# A minibinder for a PemK family protein from Bacillota

Target sequence: MEESLNNAKKSLDKFYEKYCTTDDNKRKLLACDYLKWITIKTKIIYNEKDFRIPENIQIKRGMVFWINFGYNIDEELGGKHPGLVLRIGGKTAIVIPLSTQEPTQEQLKSGTYVEIMKVYNFKNVRRWVNVLNTIPISVQRFDFNSSIGNVKGTELDNINAGMKKSGLWKF

Starting binder: SHYERLVRLYLEYYRANKNDPELREFLAFLLLFAVARSSPESRARLERVFSYPELRRLYERMKARSENPEAVEEAWRAFEALEAR

All structures and outcomes here are computed predictions, and none was measured in a laboratory.

## Helix 1 and the loop after helix 4

Round 1 tried Tyr10→Trp/Ser66→Val in the binder. Tyr10 had hydrogen-bonded to the target backbone at Leu132 and Thr134 and rested on Ile135, while Ser66 had bonded to the backbone of target Gly167. The variant ranked worse, with no reliable pose, so the starting design remained the running best. Both substitutions removed a hydroxyl, and either loss may have mattered.

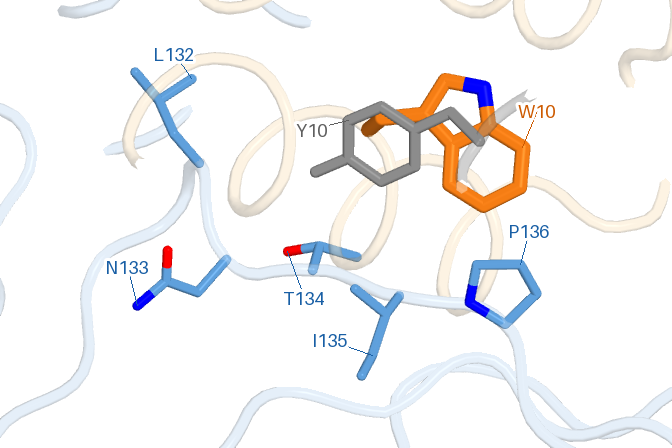
Tyr10→Trp overlaid on the earlier pose near target Leu132, Thr134 and Ile135, with the old side chain gray, the new one orange and target residues blue. Each close-up shows one of several predicted models, with close polar atoms joined by dashes; a bond that most other predictions lack is treated as absent in the text.

Round 2 made Arg5→Gln/Phe29→Arg/Glu67→Asp. Arg5 had touched target Glu75, Phe29 had lain against Trp169, and Glu67 had formed a salt bridge with Lys164. Predicted binding was stronger, making this the running best. Gln5 met target Glu76 and Leu77, hydrogen-bonding to the latter's backbone, while Arg29 and Asp67 kept their predecessors' partners, though without the salt bridge. Binder Arg8 gained a salt bridge to target Glu76 as binder Glu22 lost one to Arg87. Better anchoring of helix 1 may have helped.

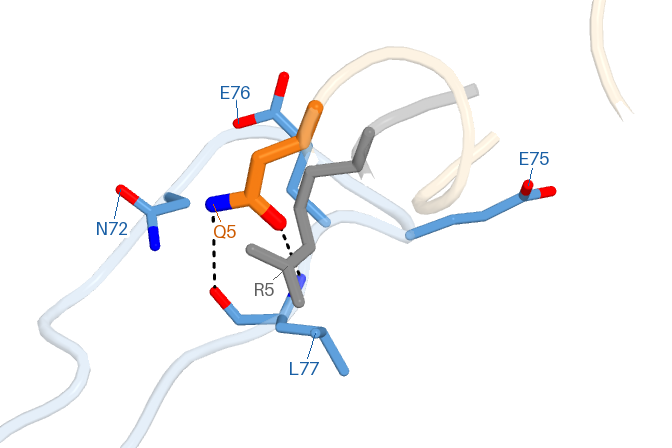
Arg5→Gln beside target Glu75, Glu76 and Leu77.

## The target-facing sides of helices 1 and 2

Round 3 combined Tyr13→Phe/Glu25→Ala/Arg29→His. Tyr13 had sat against target Thr92 and Pro136, and Arg29 against Trp169; Glu25 had no consistent partner. The combination ranked far worse and was dropped. No dependable complex emerged, perhaps for want of the tyrosine's hydroxyl or the arginine's reach.

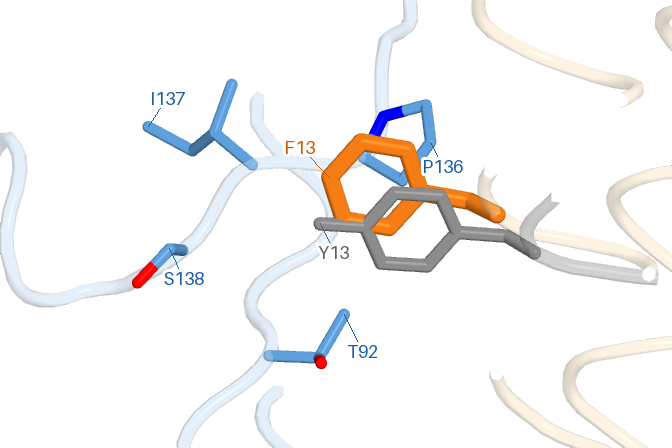
Tyr13→Phe near target Thr92, Pro136 and Ser138.

In round 4, His2→Phe/Arg37→Glu replaced a histidine that touched target Glu76 and Leu77 and hydrogen-bonded to Asn133, and an arginine lying against target Leu132. Predicted binding was much weaker, and the pose uncertain. Phenylalanine cannot supply histidine's hydrogen bond, although the charge reversal could also have been responsible.

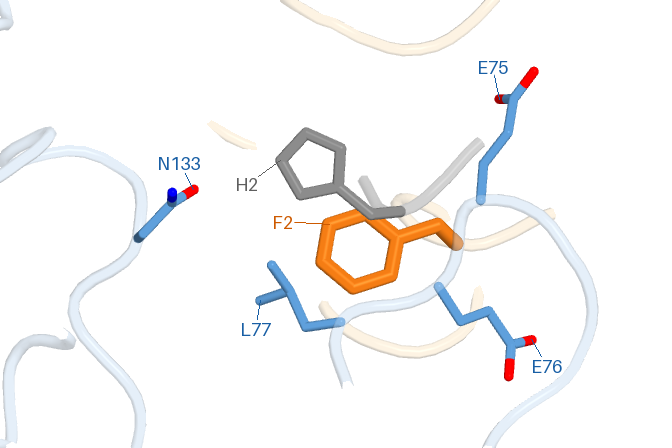
His2→Phe overlaid on the earlier pose near target Glu76, Leu77 and Asn133.

Round 5 introduced Leu23→Val/Leu27→Tyr/Asp67→Gln. Leu23 had contacted target Ile94 and Phe171, Leu27 had grazed Pro136, and Asp67 had touched Lys164. This ranked far worse, with no convincing placement. Valine may have fallen short of the hydrophobic patch, or tyrosine may have crowded it.

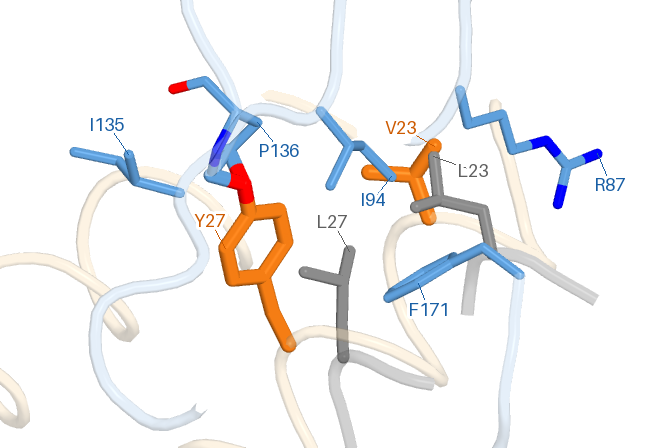
Leu23→Val/Leu27→Tyr near target Ile94, Pro136 and Phe171.

Round 6 tested Leu6→Met/Arg29→Phe/Arg65→Gln. Leu6 had nestled against target Leu77 and Ile135, and both arginines against Trp169. The set was predicted to weaken binding greatly and gave no trustworthy pose. Possibly the target's tryptophan missed the arginines, whose flat, charged ends can stack on aromatic rings.

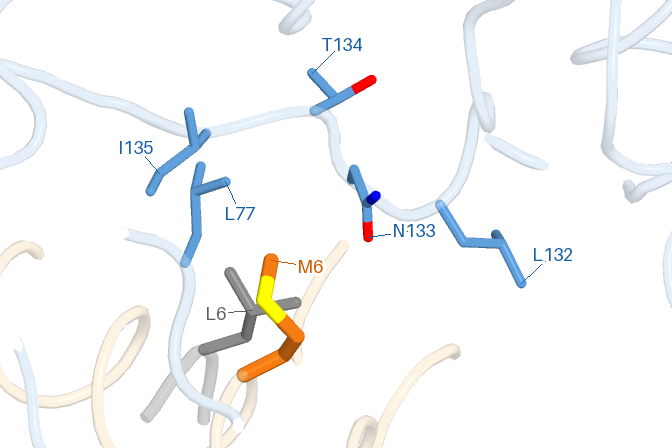
Leu6→Met near target Leu77 and Ile135.

Round 7 paired Tyr13→Leu/Leu30→Glu, changing the residue on target Thr92 and Pro136 and the one on Leu168. It ranked far worse, leaving the round 2 design as the running best. No pose was reliable, but burying a carboxylate against leucine would be costly, and position 13 also lost its ring.

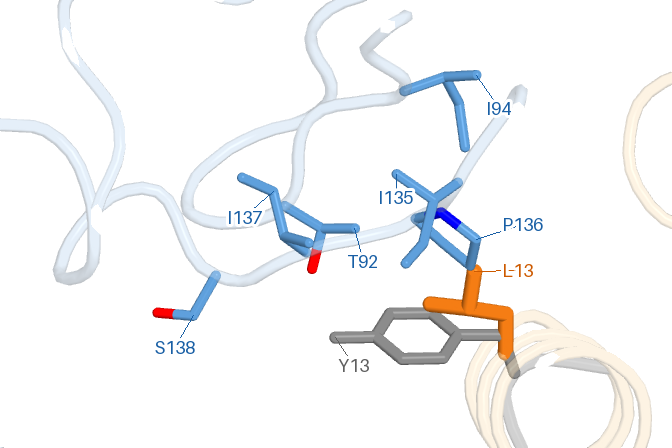
Tyr13→Leu overlaid on the earlier pose near target Thr92, Pro136 and Ile137.

## Around target Leu132 and residues 164–169

Round 8 brought Tyr3→Trp/Ser66→Ala/Ala71→Leu. Tyr3 had only brushed target Asn130 and Leu132, Ser66 had bonded to the Gly167 backbone, and Ala71 had scarcely reached Ser166. Predicted binding was much stronger, and all three were carried forward. Trp3 settled on target Leu132, Leu71 reached Ser110, and Ala66 lightly touched residues 164–167. Binder Arg29 now bonded to the target's Gly167 backbone, and binder Glu25 and Phe26 met Trp169. The larger side chains probably filled gaps at the interface's edges, though neither was tested alone. Ser66's hydroxyl was evidently dispensable here.

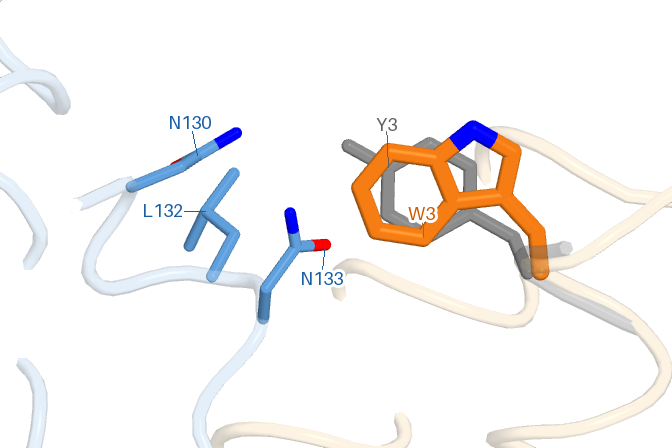
Tyr3→Trp beside target Asn130, Leu132 and Asn133.

Round 9 tried Glu25→Asp/Arg29→Met/Val72→Gln. Glu25 and Arg29 had both leaned on target Trp169, with Arg29 also touching Leu168 and bonding to Gly167; binder Val72 had skimmed Ser166. The variant ranked far worse and lacked a dependable pose. Methionine cannot make arginine's side-chain hydrogen bond, one plausible cause.

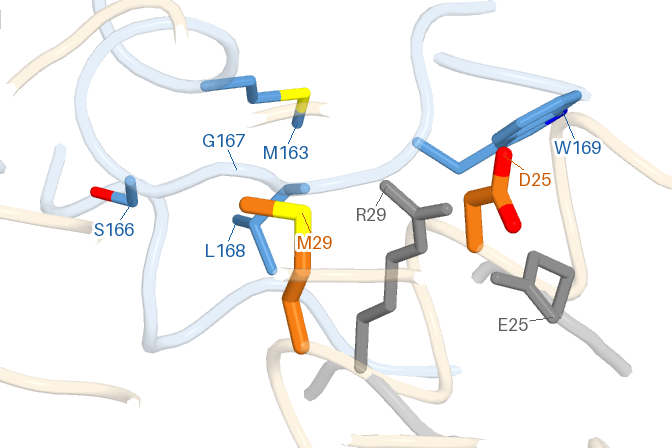
Arg29→Met/Glu25→Asp overlaid on the earlier pose near target Gly167, Leu168 and Trp169.

In round 10, Leu30→Asp/Leu71→Phe altered one leucine lying among target Leu132, Thr134 and Leu168 and another touching Ser110. Predicted binding was far weaker, with the placement unresolved. As in round 7, a charge on this greasy patch was the likelier problem.

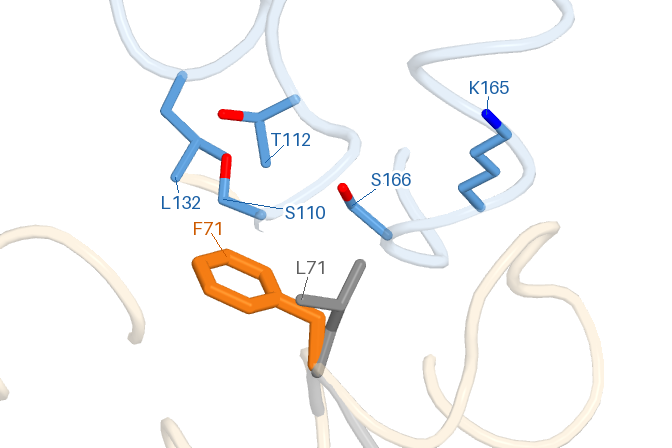
Leu71→Phe overlaid on the earlier pose near target Ser110, Lys165 and Ser166.

Round 11 made Leu6→Phe/Leu30→Arg. Leu6 had rested on target Ile135, and Leu30 in that same patch. The pair ranked far worse, without a credible pose. Position 30 seemed to tolerate neither charge, although a bulky Phe6 may have contributed.

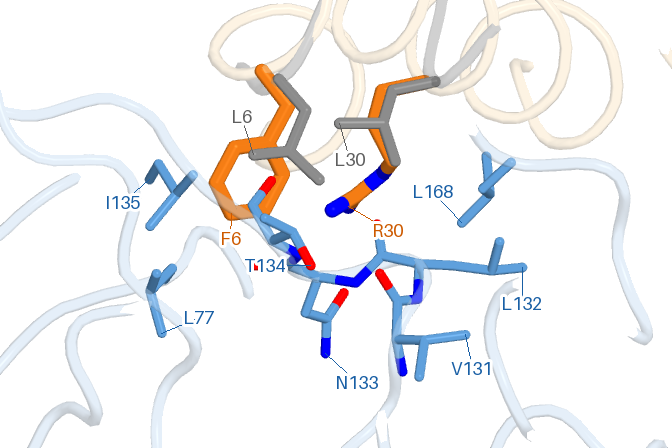
Leu30→Arg/Leu6→Phe overlaid on the earlier pose near target Leu132, Ile135 and Leu168.

Round 12 tested Arg65→Trp/Ala66→Trp. Arg65 had touched target Gly167 and bonded to the Leu168 backbone, while Ala66 had grazed residues 164–167. These substitutions were predicted to weaken binding sharply, and no firm pose resulted. Adjacent tryptophans may have been too large so near the target backbone, consistent with serine and alanine faring better than valine at 66.

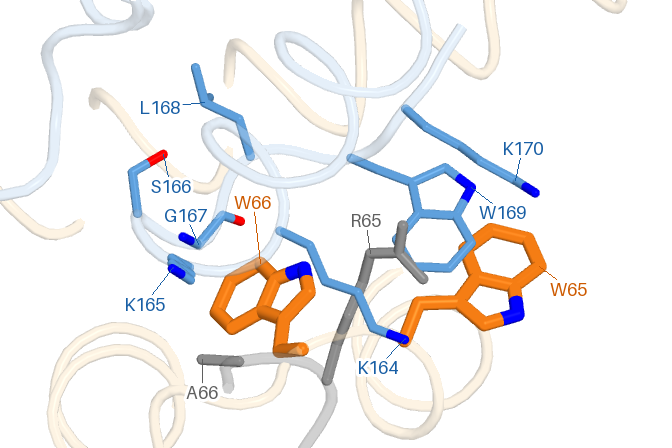
Arg65→Trp/Ala66→Trp along target Lys164 to Lys170.

## Helix packing and the rim of the interface

Round 13 combined Gln5→Trp/Phe33→Val/Leu71→Gln. Gln5 had by then only brushed target Asn72, Phe33 had spanned Leu132, Ser166 and Leu168, and Leu71 had touched Ser110. The design ranked far worse. Trp5 reached target Glu76 and Leu77, but Val33 kept only Leu168, Gln71 had no stable partner, and binder Tyr10 lost its bond to Leu132. The lost packing apparently outweighed the gain.

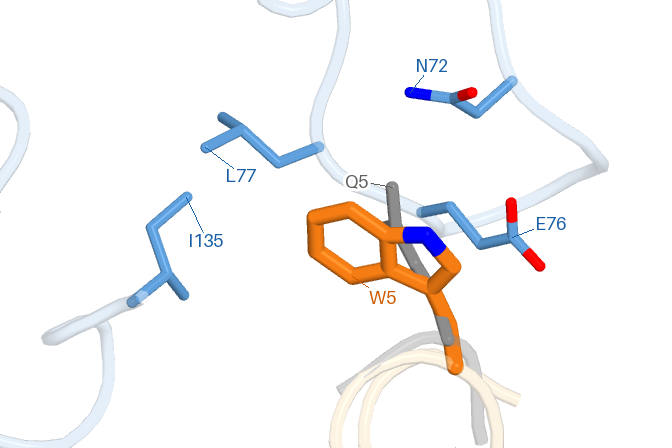
Gln5→Trp near target Asn72, Glu76 and Leu77.

Round 14 introduced Leu9→Arg/Phe33→Leu/Asn68→Tyr. Leu9 had covered target Ile135 and Pro136, Phe33 had bridged Leu132, Ser166 and Leu168, and Asn68 had bonded to Lys165, backbone to backbone. Predicted binding was much weaker, with no settled pose. A charge on the nonpolar strand, or another smaller residue at 33, could explain this.

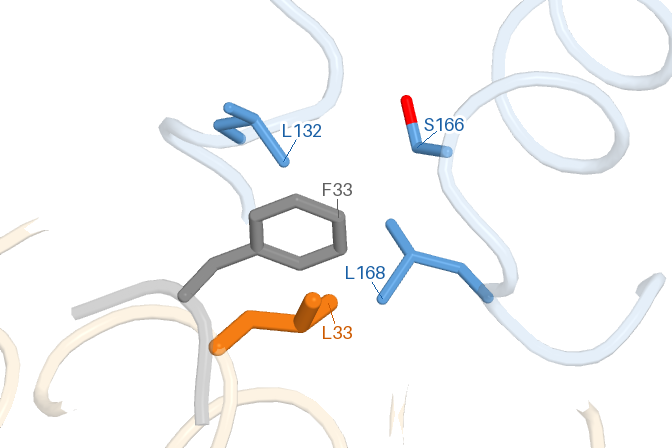
Phe33→Leu near target Leu132, Ser166 and Leu168.

Round 15 tried Gln5→His/Tyr13→Val/Leu71→Thr. Gln5 had skimmed target Asn72 and Leu71 had met Ser110; Tyr13 had lain across Thr92, Pro136 and Ile137 and bonded to the Ser138 backbone. It ranked worse, so the round 8 design stayed the running best. His5 likewise skimmed target Asn72 and Thr71 bonded to the Ser110 backbone, but Val13 kept only Pro136. Losing tyrosine's reach and hydroxyl was a likely cost, fitting the phenylalanine and leucine variants too.

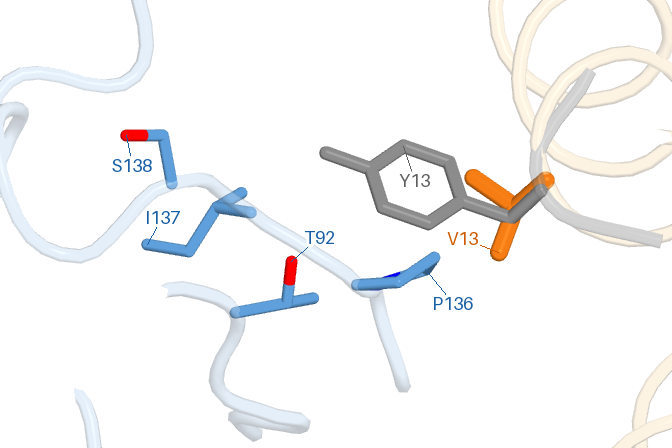
Tyr13→Val near target Thr92, Pro136, Ile137 and Ser138.

Round 16 paired Leu9→Ile/Arg65→Glu. Leu9 had covered target Ile135 and Pro136, and Arg65 had touched Gly167 and bonded to the Leu168 backbone. The pair was predicted to strengthen binding and was kept. Ile9 held the same partners, while Glu65 merely grazed target Lys164, so the contacts did not explain the gain. A negative charge may have suited the nearby target lysines; Arg65, at least, was not essential.

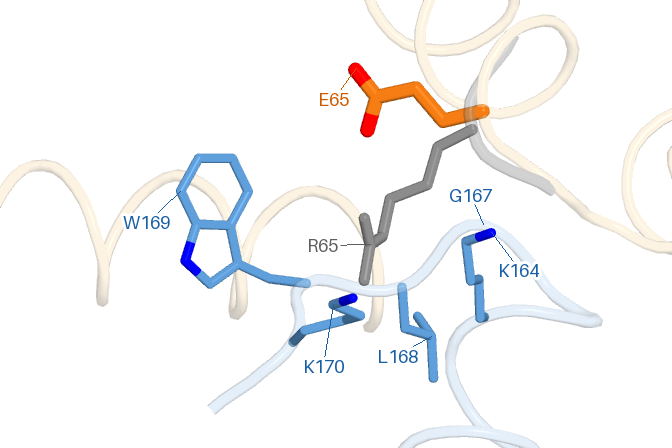
Arg65→Glu near target Lys164, Trp169 and Lys170.

## What the target wants from a binder

The round 16 design was the best overall, ranking far better than the start, with a confidently predicted interface.

Final binder: SHWEQLVRIYLEYYRANKNDPELREFLARLLLFAVARSSPESRARLERVFSYPELRRLYERMKAEADNPELVEEAWRAFEALEAR

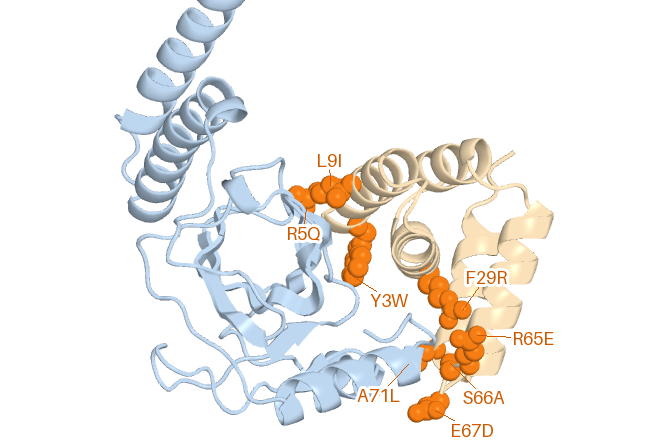
The final complex, with the target pale blue, the binder pale orange and side chains that differ from the start as orange spheres.

Substitutions always came in groups, so each preference is an inference. The predictions favor a hydrophobic center: binder Leu6 and Ile9 on target Ile135, Leu23 on Ile94, Phe26 on Trp169 and Phe171, and Leu30 and Phe33 on Leu132 and Leu168. At the edges, they favor binder Trp3 on target Leu132 and Leu71 on Ser110.

They also favor polar anchors: binder His2 to target Asn133, Gln5 to the Leu77 backbone, Arg8 to Glu76, Tyr10 to the Leu132 and Thr134 backbone, and Arg29 to the Gly167 backbone beside Trp169. Binder position 13 suits tyrosine over target Pro136, and 66 suits a small residue, flanked by acidic ones near target Lys164.

The predictions argue against charge at binder positions 9 and 30, smaller side chains at 13 and 33, replacing Arg29, and bulk at 66.